The target is the small nuclear ribonucleoprotein Prp3 C-terminal domain-containing protein from Protostomia.

Target sequence: MGVHVAVYRVKDLFECASAKFKVEANASQLHMTGTVALHRGCCVVVVEGGPKQHAKYKRLMLHRIKWEEDMVKDADGSDVPNSCSLVWEGTVQQRAFGDMKFKVFAIEKQARAHFQSHRVEQYWDLAYSGAVLSQAD

Starting minibinder: MEEEEEEEEEEEEEEEEIEEEIEEIEEDLDELEKKIKNRPRFNKYLGELLKIIYRYAEEYGSSPRGELEYIKLFLSKILNYLDEEEDDEEEE

Here is the predicted structure of the unmutated complex.
Amino acid sequence: MGVHVAVYRVKDLFECASAKFKVEANASQLHMTGTVALHRGCCVVVVEGGPKQHAKYKRLMLHRIKWEEDMVKDADGSDVPNSCSLVWEGTVQQRAFGDMKFKVFAIEKQARAHFQSHRVEQYWDLAYSGAVLSQAD
Amino acid sequence: MEEEEEEEEEEEEEEEEIEEEIEEIEEDLDELEKKIKNRPRFNKYLGELLKIIYRYAEEYGSSPRGELEYIKLFLSKILNYLDEEEDDEEEE
Repeated sequence: MGVHVAVYRVKDLFECASAKFKVEANASQLHMTGTVALHRGCCVVVVEGGPKQHAKYKRLMLHRIKWEEDMVKDADGSDVPNSCSLVWEGTVQQRAFGDMKFKVFAIEKQARAHFQSHRVEQYWDLAYSGAVLSQAD
Repeated sequence: MEEEEEEEEEEEEEEEEIEEEIEEIEEDLDELEKKIKNRPRFNKYLGELLKIIYRYAEEYGSSPRGELEYIKLFLSKILNYLDEEEDDEEEE
């Protein structure tokens, strides 16, 4: 009876109009709720729904969308392949979000506050900690 | 028992049909992006064009499927326009 949640980290979802459509349209078709936070170097897609829907969405995010075929700007301005990874999945009691919306945050603290206002700041922290570790490499 | 199984199969078929429709739009978007990469003016405004299309589809599509129908319609018209321009250039 719980709600399954998946959190994805995308390196860049600012300039990929086709990818933005795929992310939103498939969530809507699957009747999934969630949010997309756009921050330079760390974009986060959260989807909430049933296990069957999550299996399909995972295939979309990790296999159907060919992120690495696009070159994008890294946080320091270098051209690198785009990427997407699943940073968390689990079951919760209630949906935290409504219909998926894209929101842009120039400042990391504002992105975190967005998740905090929905009482799920851990989703942001999980994704962002991985982005910071990747930069340190 | 049979009625529940039949309804479940019909829902899966409808879901697959919608999923296929979305995949067709995805293919059209991929094609559009390829066609406009050598047209800096279109490429520059692709995002704004898509926002207009999505807004129209949301306003006038009576259902989620209706929204997809409008998006397909507009993408098809844009792709046909771009194809016609290619043909005109080749004729000259």

Every structure and binding outcome here comes from prediction, not measurement.

The first mutant, I18V with L46S, is predicted to impair binding relative to the starting design, which remains the baseline. Binder I18 rests against target Q29, while binder L46 only grazes target A17. Both substitutions remove nonpolar surface, which may loosen the fit, but the mutant has no reliable pose in which to check this.

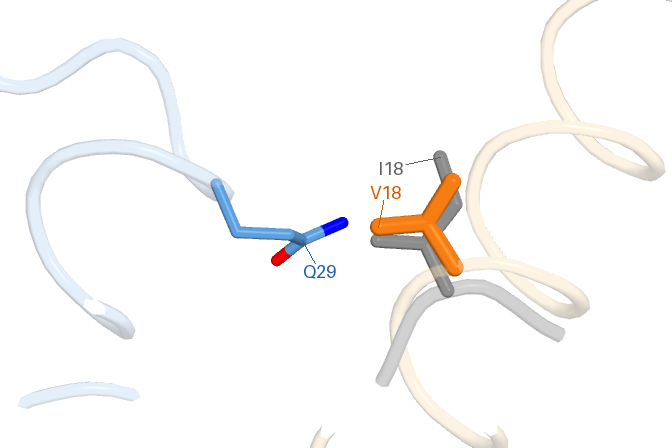
I18V beside target Q29, with the old side chain in gray, the new one in orange and the target residue in blue. These views use one predicted model apiece and draw its polar contacts as dashes; the text counts only contacts that most of the models share.

With I22M and D30H, predicted affinity decreases. In the baseline's first helix, I22 packs against target Q29, and D30 forms a hydrogen bond to target S18 and a salt bridge to target K22. A mostly neutral histidine would be a poor partner for that lysine, although the mutant cannot be placed with confidence and methionine may share the blame. Neither substitution is kept.

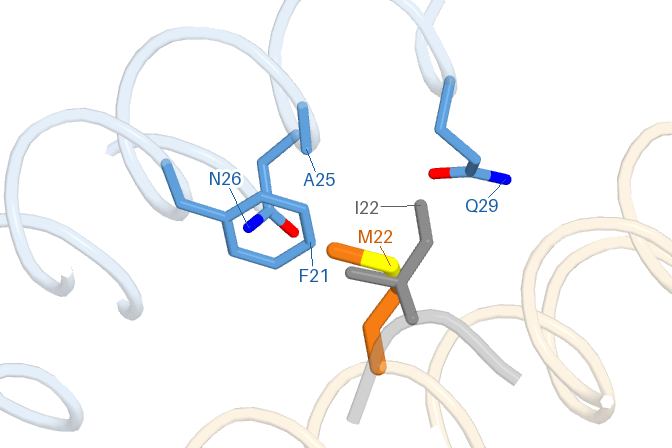
I22M with target F21, A25, N26 and Q29.

The combination of N43K, G47N and L49T is favored by the calculation and becomes the baseline. Where glycine made no lasting contact, binder N47 hydrogen-bonds to the backbone of target E15 and A17. Binder positions 43 and 49 hold no stable contact before or after, so the new amide is the likeliest contributor, though it is not tested alone. The pose also shifts: binder L50 settles against target A17, and binder K51 bonds to the backbone of target F14. In exchange, binder E19 loses its salt bridge to target K56, binder D30 and E33 each give up a hydrogen bond to target S18, and E33 moves near the like-charged target D70.

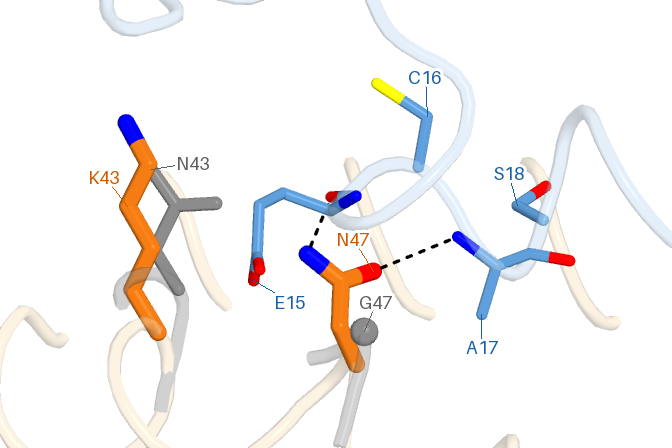
G47N and N43K near target E15, C16, A17 and S18, with the old binder laid onto the new pose.

Together, E19K, E21L and Y54I are predicted to impair binding and are dropped. Binder Y54 lies against target A17 and F21 and hydrogen-bonds to the A17 backbone; isoleucine, lacking both ring and hydroxyl, keeps only the F21 contact. Binder E19 hydrogen-bonds to target Q29, which lysine merely brushes. Binder position 21 has no persistent contact either way, so the other two sites probably account for the cost.

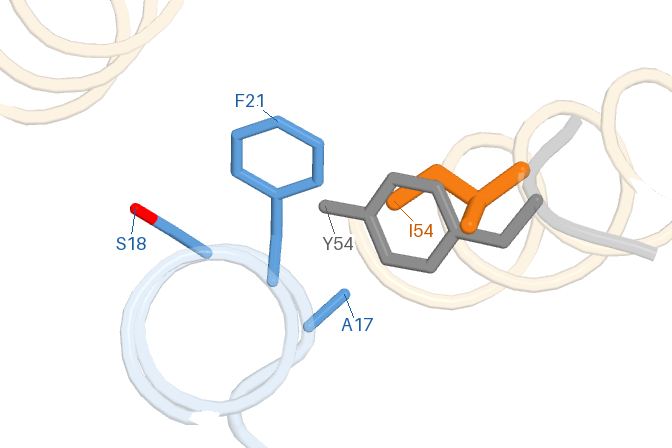
Y54I with target A17, S18 and F21.

For K51D with P64K, predicted affinity increases, and both substitutions carry forward. Binder position 51 trades its hydrogen bond to the target F14 backbone for a salt bridge with target K20. On the binder's third helix, K64 pairs with target E24, where proline had no regular partner. Binder E58 also gains a bridge to target K101. These complementary charges plausibly outweigh a lost hydrogen bond between binder E33 and target S18, and the approach of binder E67 to the acidic target E24.

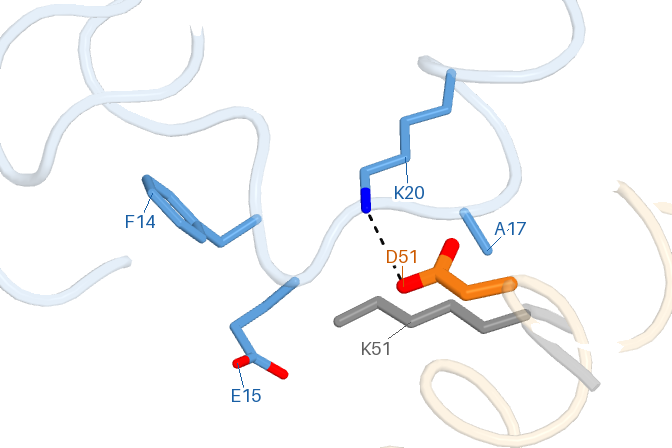
K51D with target F14, E15, A17 and K20.

The mutant carrying N47H and L50V is strongly disfavored by the calculation, so the baseline stands. Binder N47 bonds to the backbone of target E15 and A17, whereas histidine only skims these residues, suggesting that its ring cannot reproduce the amide's geometry. Valine at binder position 50 still meets target A17, though its shorter reach may matter too. A salt bridge that the baseline now makes between its K43 and target D70 also disappears.

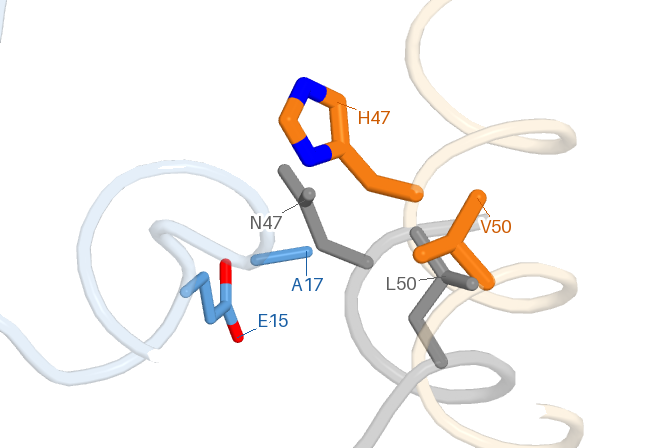
N47H and L50V beside target E15 and A17.

When E33D, K43F and K64L are combined, predicted affinity decreases sharply, and none is retained. Binder K43 and K64 lose their salt bridges to target D70 and E24. Instead, the phenylalanine leans on target E15 and C16, and the leucine on target S28 and Q29. Binder D33 and D30 gain hydrogen bonds to target S18, but binder N47 and Y54 each lose one to the target backbone. Nonpolar contact appears to be a poor replacement for charge pairing on these largely polar patches.

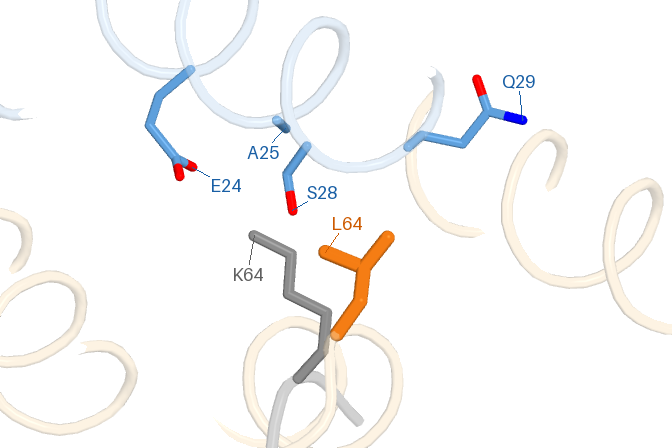
K64L with target E24, A25, S28 and Q29.

Pairing E33D with N47Q leaves predicted affinity about the same, and the baseline is unchanged. Binder D33 hydrogen-bonds to target S18 and no longer sits close to target D70. Binder Q47 keeps the bond to the target E15 backbone and the packing against target A17, but not the A17 hydrogen bond. The longer amide seems tolerated, though a small gain and a small loss could be cancelling.

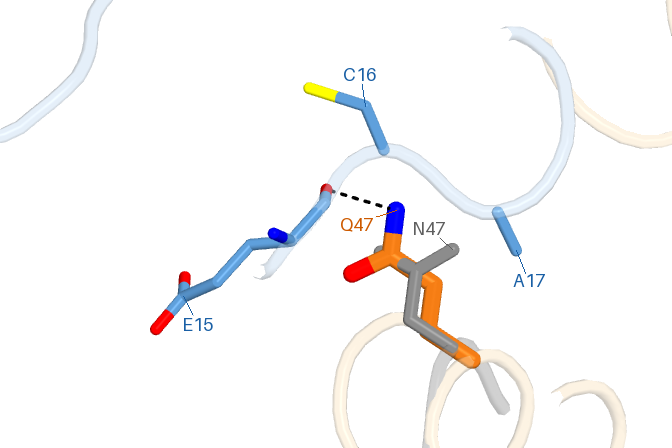
N47Q with target E15, C16 and A17.

E33L with L50S is predicted to impair binding severely and is set aside. Leucine at binder position 33 preserves contact with target S18. Serine at binder position 50, however, hardly reaches target A17, and binder N47 stops packing against that alanine as well. The likely cost is the loss of nonpolar cover around its methyl group, although E33L may contribute.

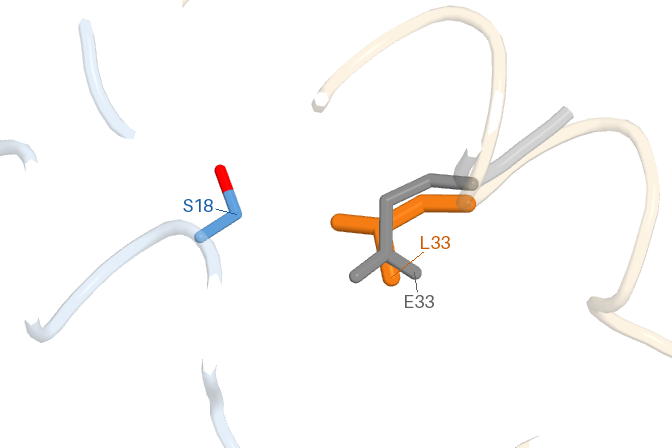
E33L beside target S18.

Next, Y54I with K64Q is disfavored by the calculation and is not adopted. Binder I54 again retains target F21 while letting go of target A17. Neutral glutamine at binder position 64 cannot form the salt bridge to target E24 and only grazes target S28 and Q29. Binder E58 also leaves target K101 and ends up near E24, acid beside acid. Either substitution could explain the decline.

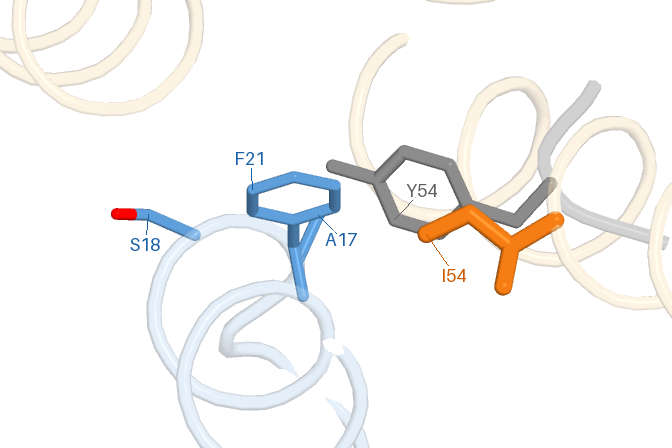
Y54I alongside target A17, S18 and F21.

With E27D and I78L, the calculation shows no clear preference, so the baseline stays. Neither binder position engages the target steadily, before or after. Both substitutions also conserve side-chain character, acid for acid and aliphatic for aliphatic, which is consistent with the lack of effect.

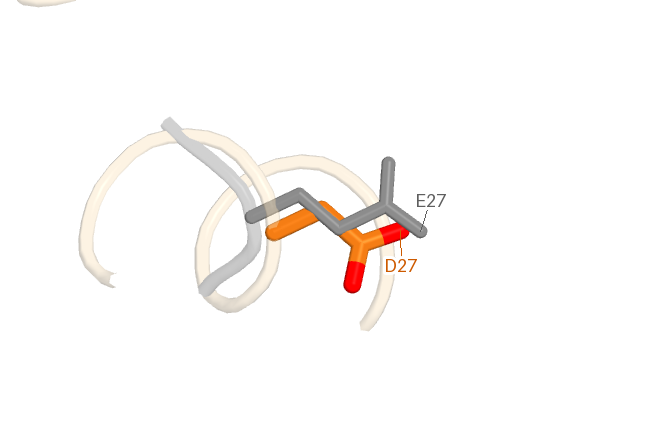
E27D, with no target residue near enough to draw.

For I25V with E26K, predicted affinity decreases greatly, and both are discarded. Binder I25 sits against target F21. Binder E26 does several jobs: it lies along target F21 and K22, hydrogen-bonds to target N26 and forms a salt bridge with target R64. Lysine would bring positive charge into this already basic patch, and valine would offer F21 less surface. This reasoning rests on the baseline, since the mutant yields no dependable pose.

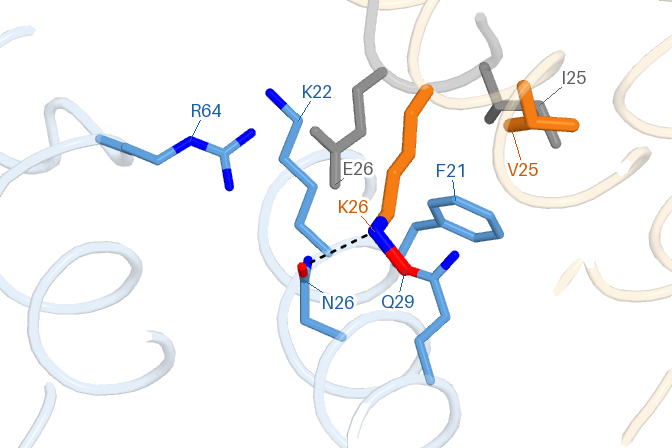
E26K and I25V with target F21, K22, N26, Q29 and R64.

The triple substitution E26R, L29G and E58R is heavily disfavored by the calculation and goes no further. The arginines reverse the binder charges that pair with target R64 and K101. Glycine removes the binder side chain covering target S18 and F21, and it also tends to destabilize helices. No trustworthy placement emerges, and any of these changes could be responsible.

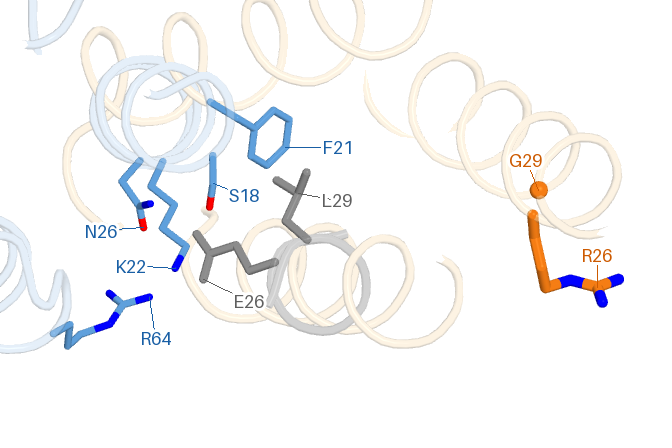
E26R and L29G near target S18, F21, K22, N26 and R64, with the mutant laid onto the baseline pose.

Combining E26D, L50I and Y54V is predicted to impair binding greatly, so the baseline holds. Charge is conserved, yet the binding mode becomes uncertain. Aspartate may be too short to span target F21, N26 and R64 as binder E26 does. The β-branched isoleucine and valine may fit poorly around target A17, and valine cannot supply the tyrosine's hydrogen bond. Their separate effects are unresolved.

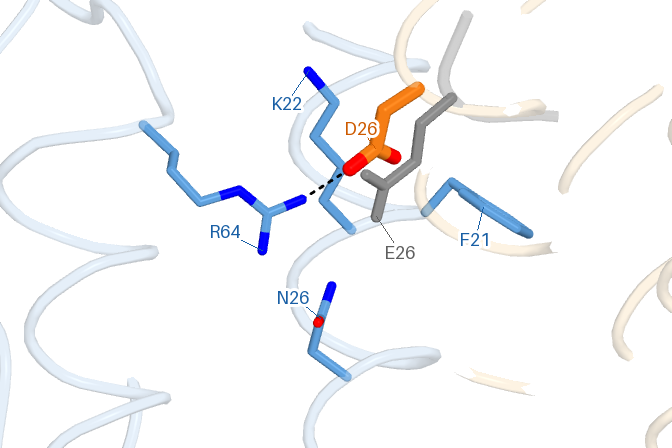
E26D with target F21, K22, N26 and R64.

With E19Q, I25S and D30P, predicted affinity decreases steeply, and the mutant is dropped. Binder E19 has only a glancing contact with target Q29 in this baseline, so the other sites are stronger suspects. Serine removes nonpolar bulk facing target F21, while proline removes the acid paired with target K22 and may kink the binder's first helix. The modelled complex is too uncertain to confirm either effect.

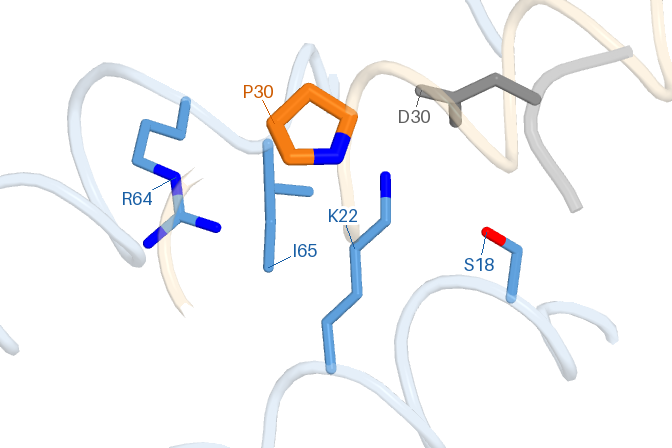
D30P near target S18, K22, R64 and I65, with the mutant laid onto the baseline pose.

E11I with E33D is predicted to improve binding and becomes the baseline. Binder E33 touches target S18 but lies near the negative target D70; the shorter aspartate hydrogen-bonds to S18 and avoids that close approach. Relief of repulsion is a reasonable explanation, but E33D brought no net gain in its earlier combinations, where its partners may have masked a benefit. Binder position 11 has no sustained contact as either residue, so the contacts cannot explain any contribution from E11I.

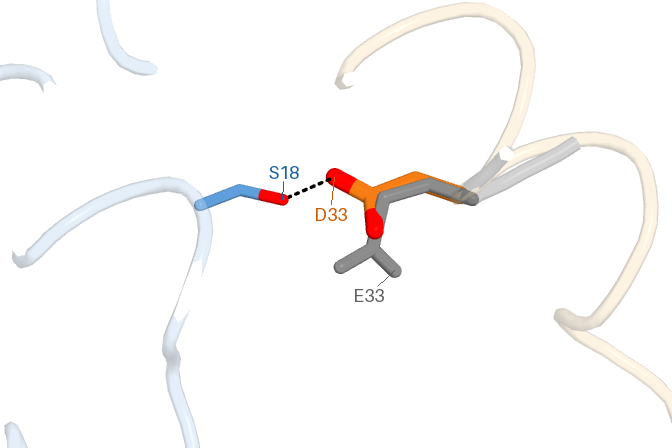
E33D beside target S18.

K37R with G61Y leaves predicted affinity essentially unchanged, and neither is carried forward. Both positions lie in binder loops and form no lasting contact with the target in either version. Even the large new tyrosine ring apparently finds no partner.

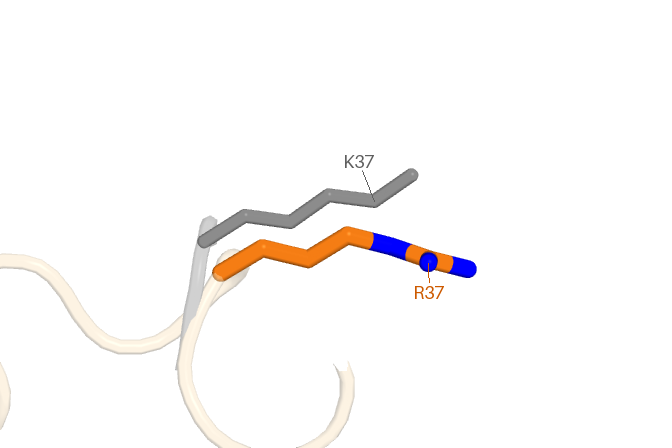
K37R, with no target residue within drawing range.

The best design overall carries E11I, E33D, N43K, G47N, L49T, K51D and P64K. Its modelled interface is confident, and the calculation strongly favors it over the start.

Final sequence: MEEEEEEEEEIEEEEEEIEEEIEEIEEDLDELDKKIKNRPRFKKYLNETLDIIYRYAEEYGSSKRGELEYIKLFLSKILNYLDEEEDDEEEE

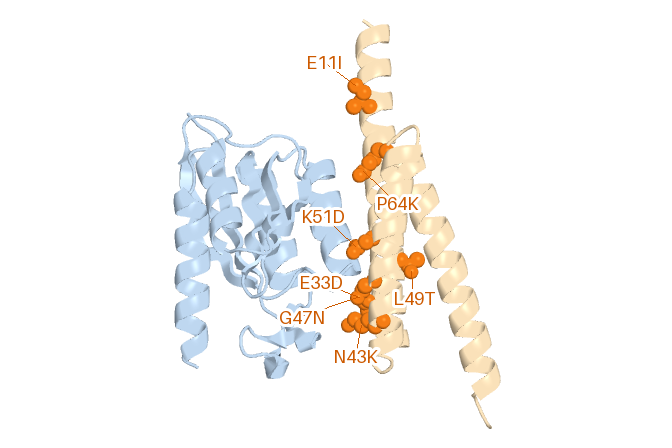
The final complex, with the target in pale blue, the binder in pale orange and side chains that differ from the start as orange spheres.

The predictions favor a binder that covers target A17 and F21 with sizeable nonpolar side chains. Binder I25, L29, Y54, L68 and I71 gather around F21, L50 and Y54 cover A17, and I22 extends the packing to target A25 and Q29. Hydrogen bonds border this patch: an amide at binder position 47 and tyrosine at 54 engage the target backbone at E15 and A17, while aspartate at binder position 33 meets target S18.

Around these contacts, the favored designs match the target's charges. Binder E26, D30 and D51 pair with target R64, K22 and K20, and binder K43 and K64 pair with target D70 and E24. Because substitutions always come in groups, individual roles remain inferences. With that caveat, the predictions argue against reversing or shortening binder E26, removing the charges at 30, 43 or 64, placing histidine at 47, or shrinking the side chains at 25, 29, 50 and 54.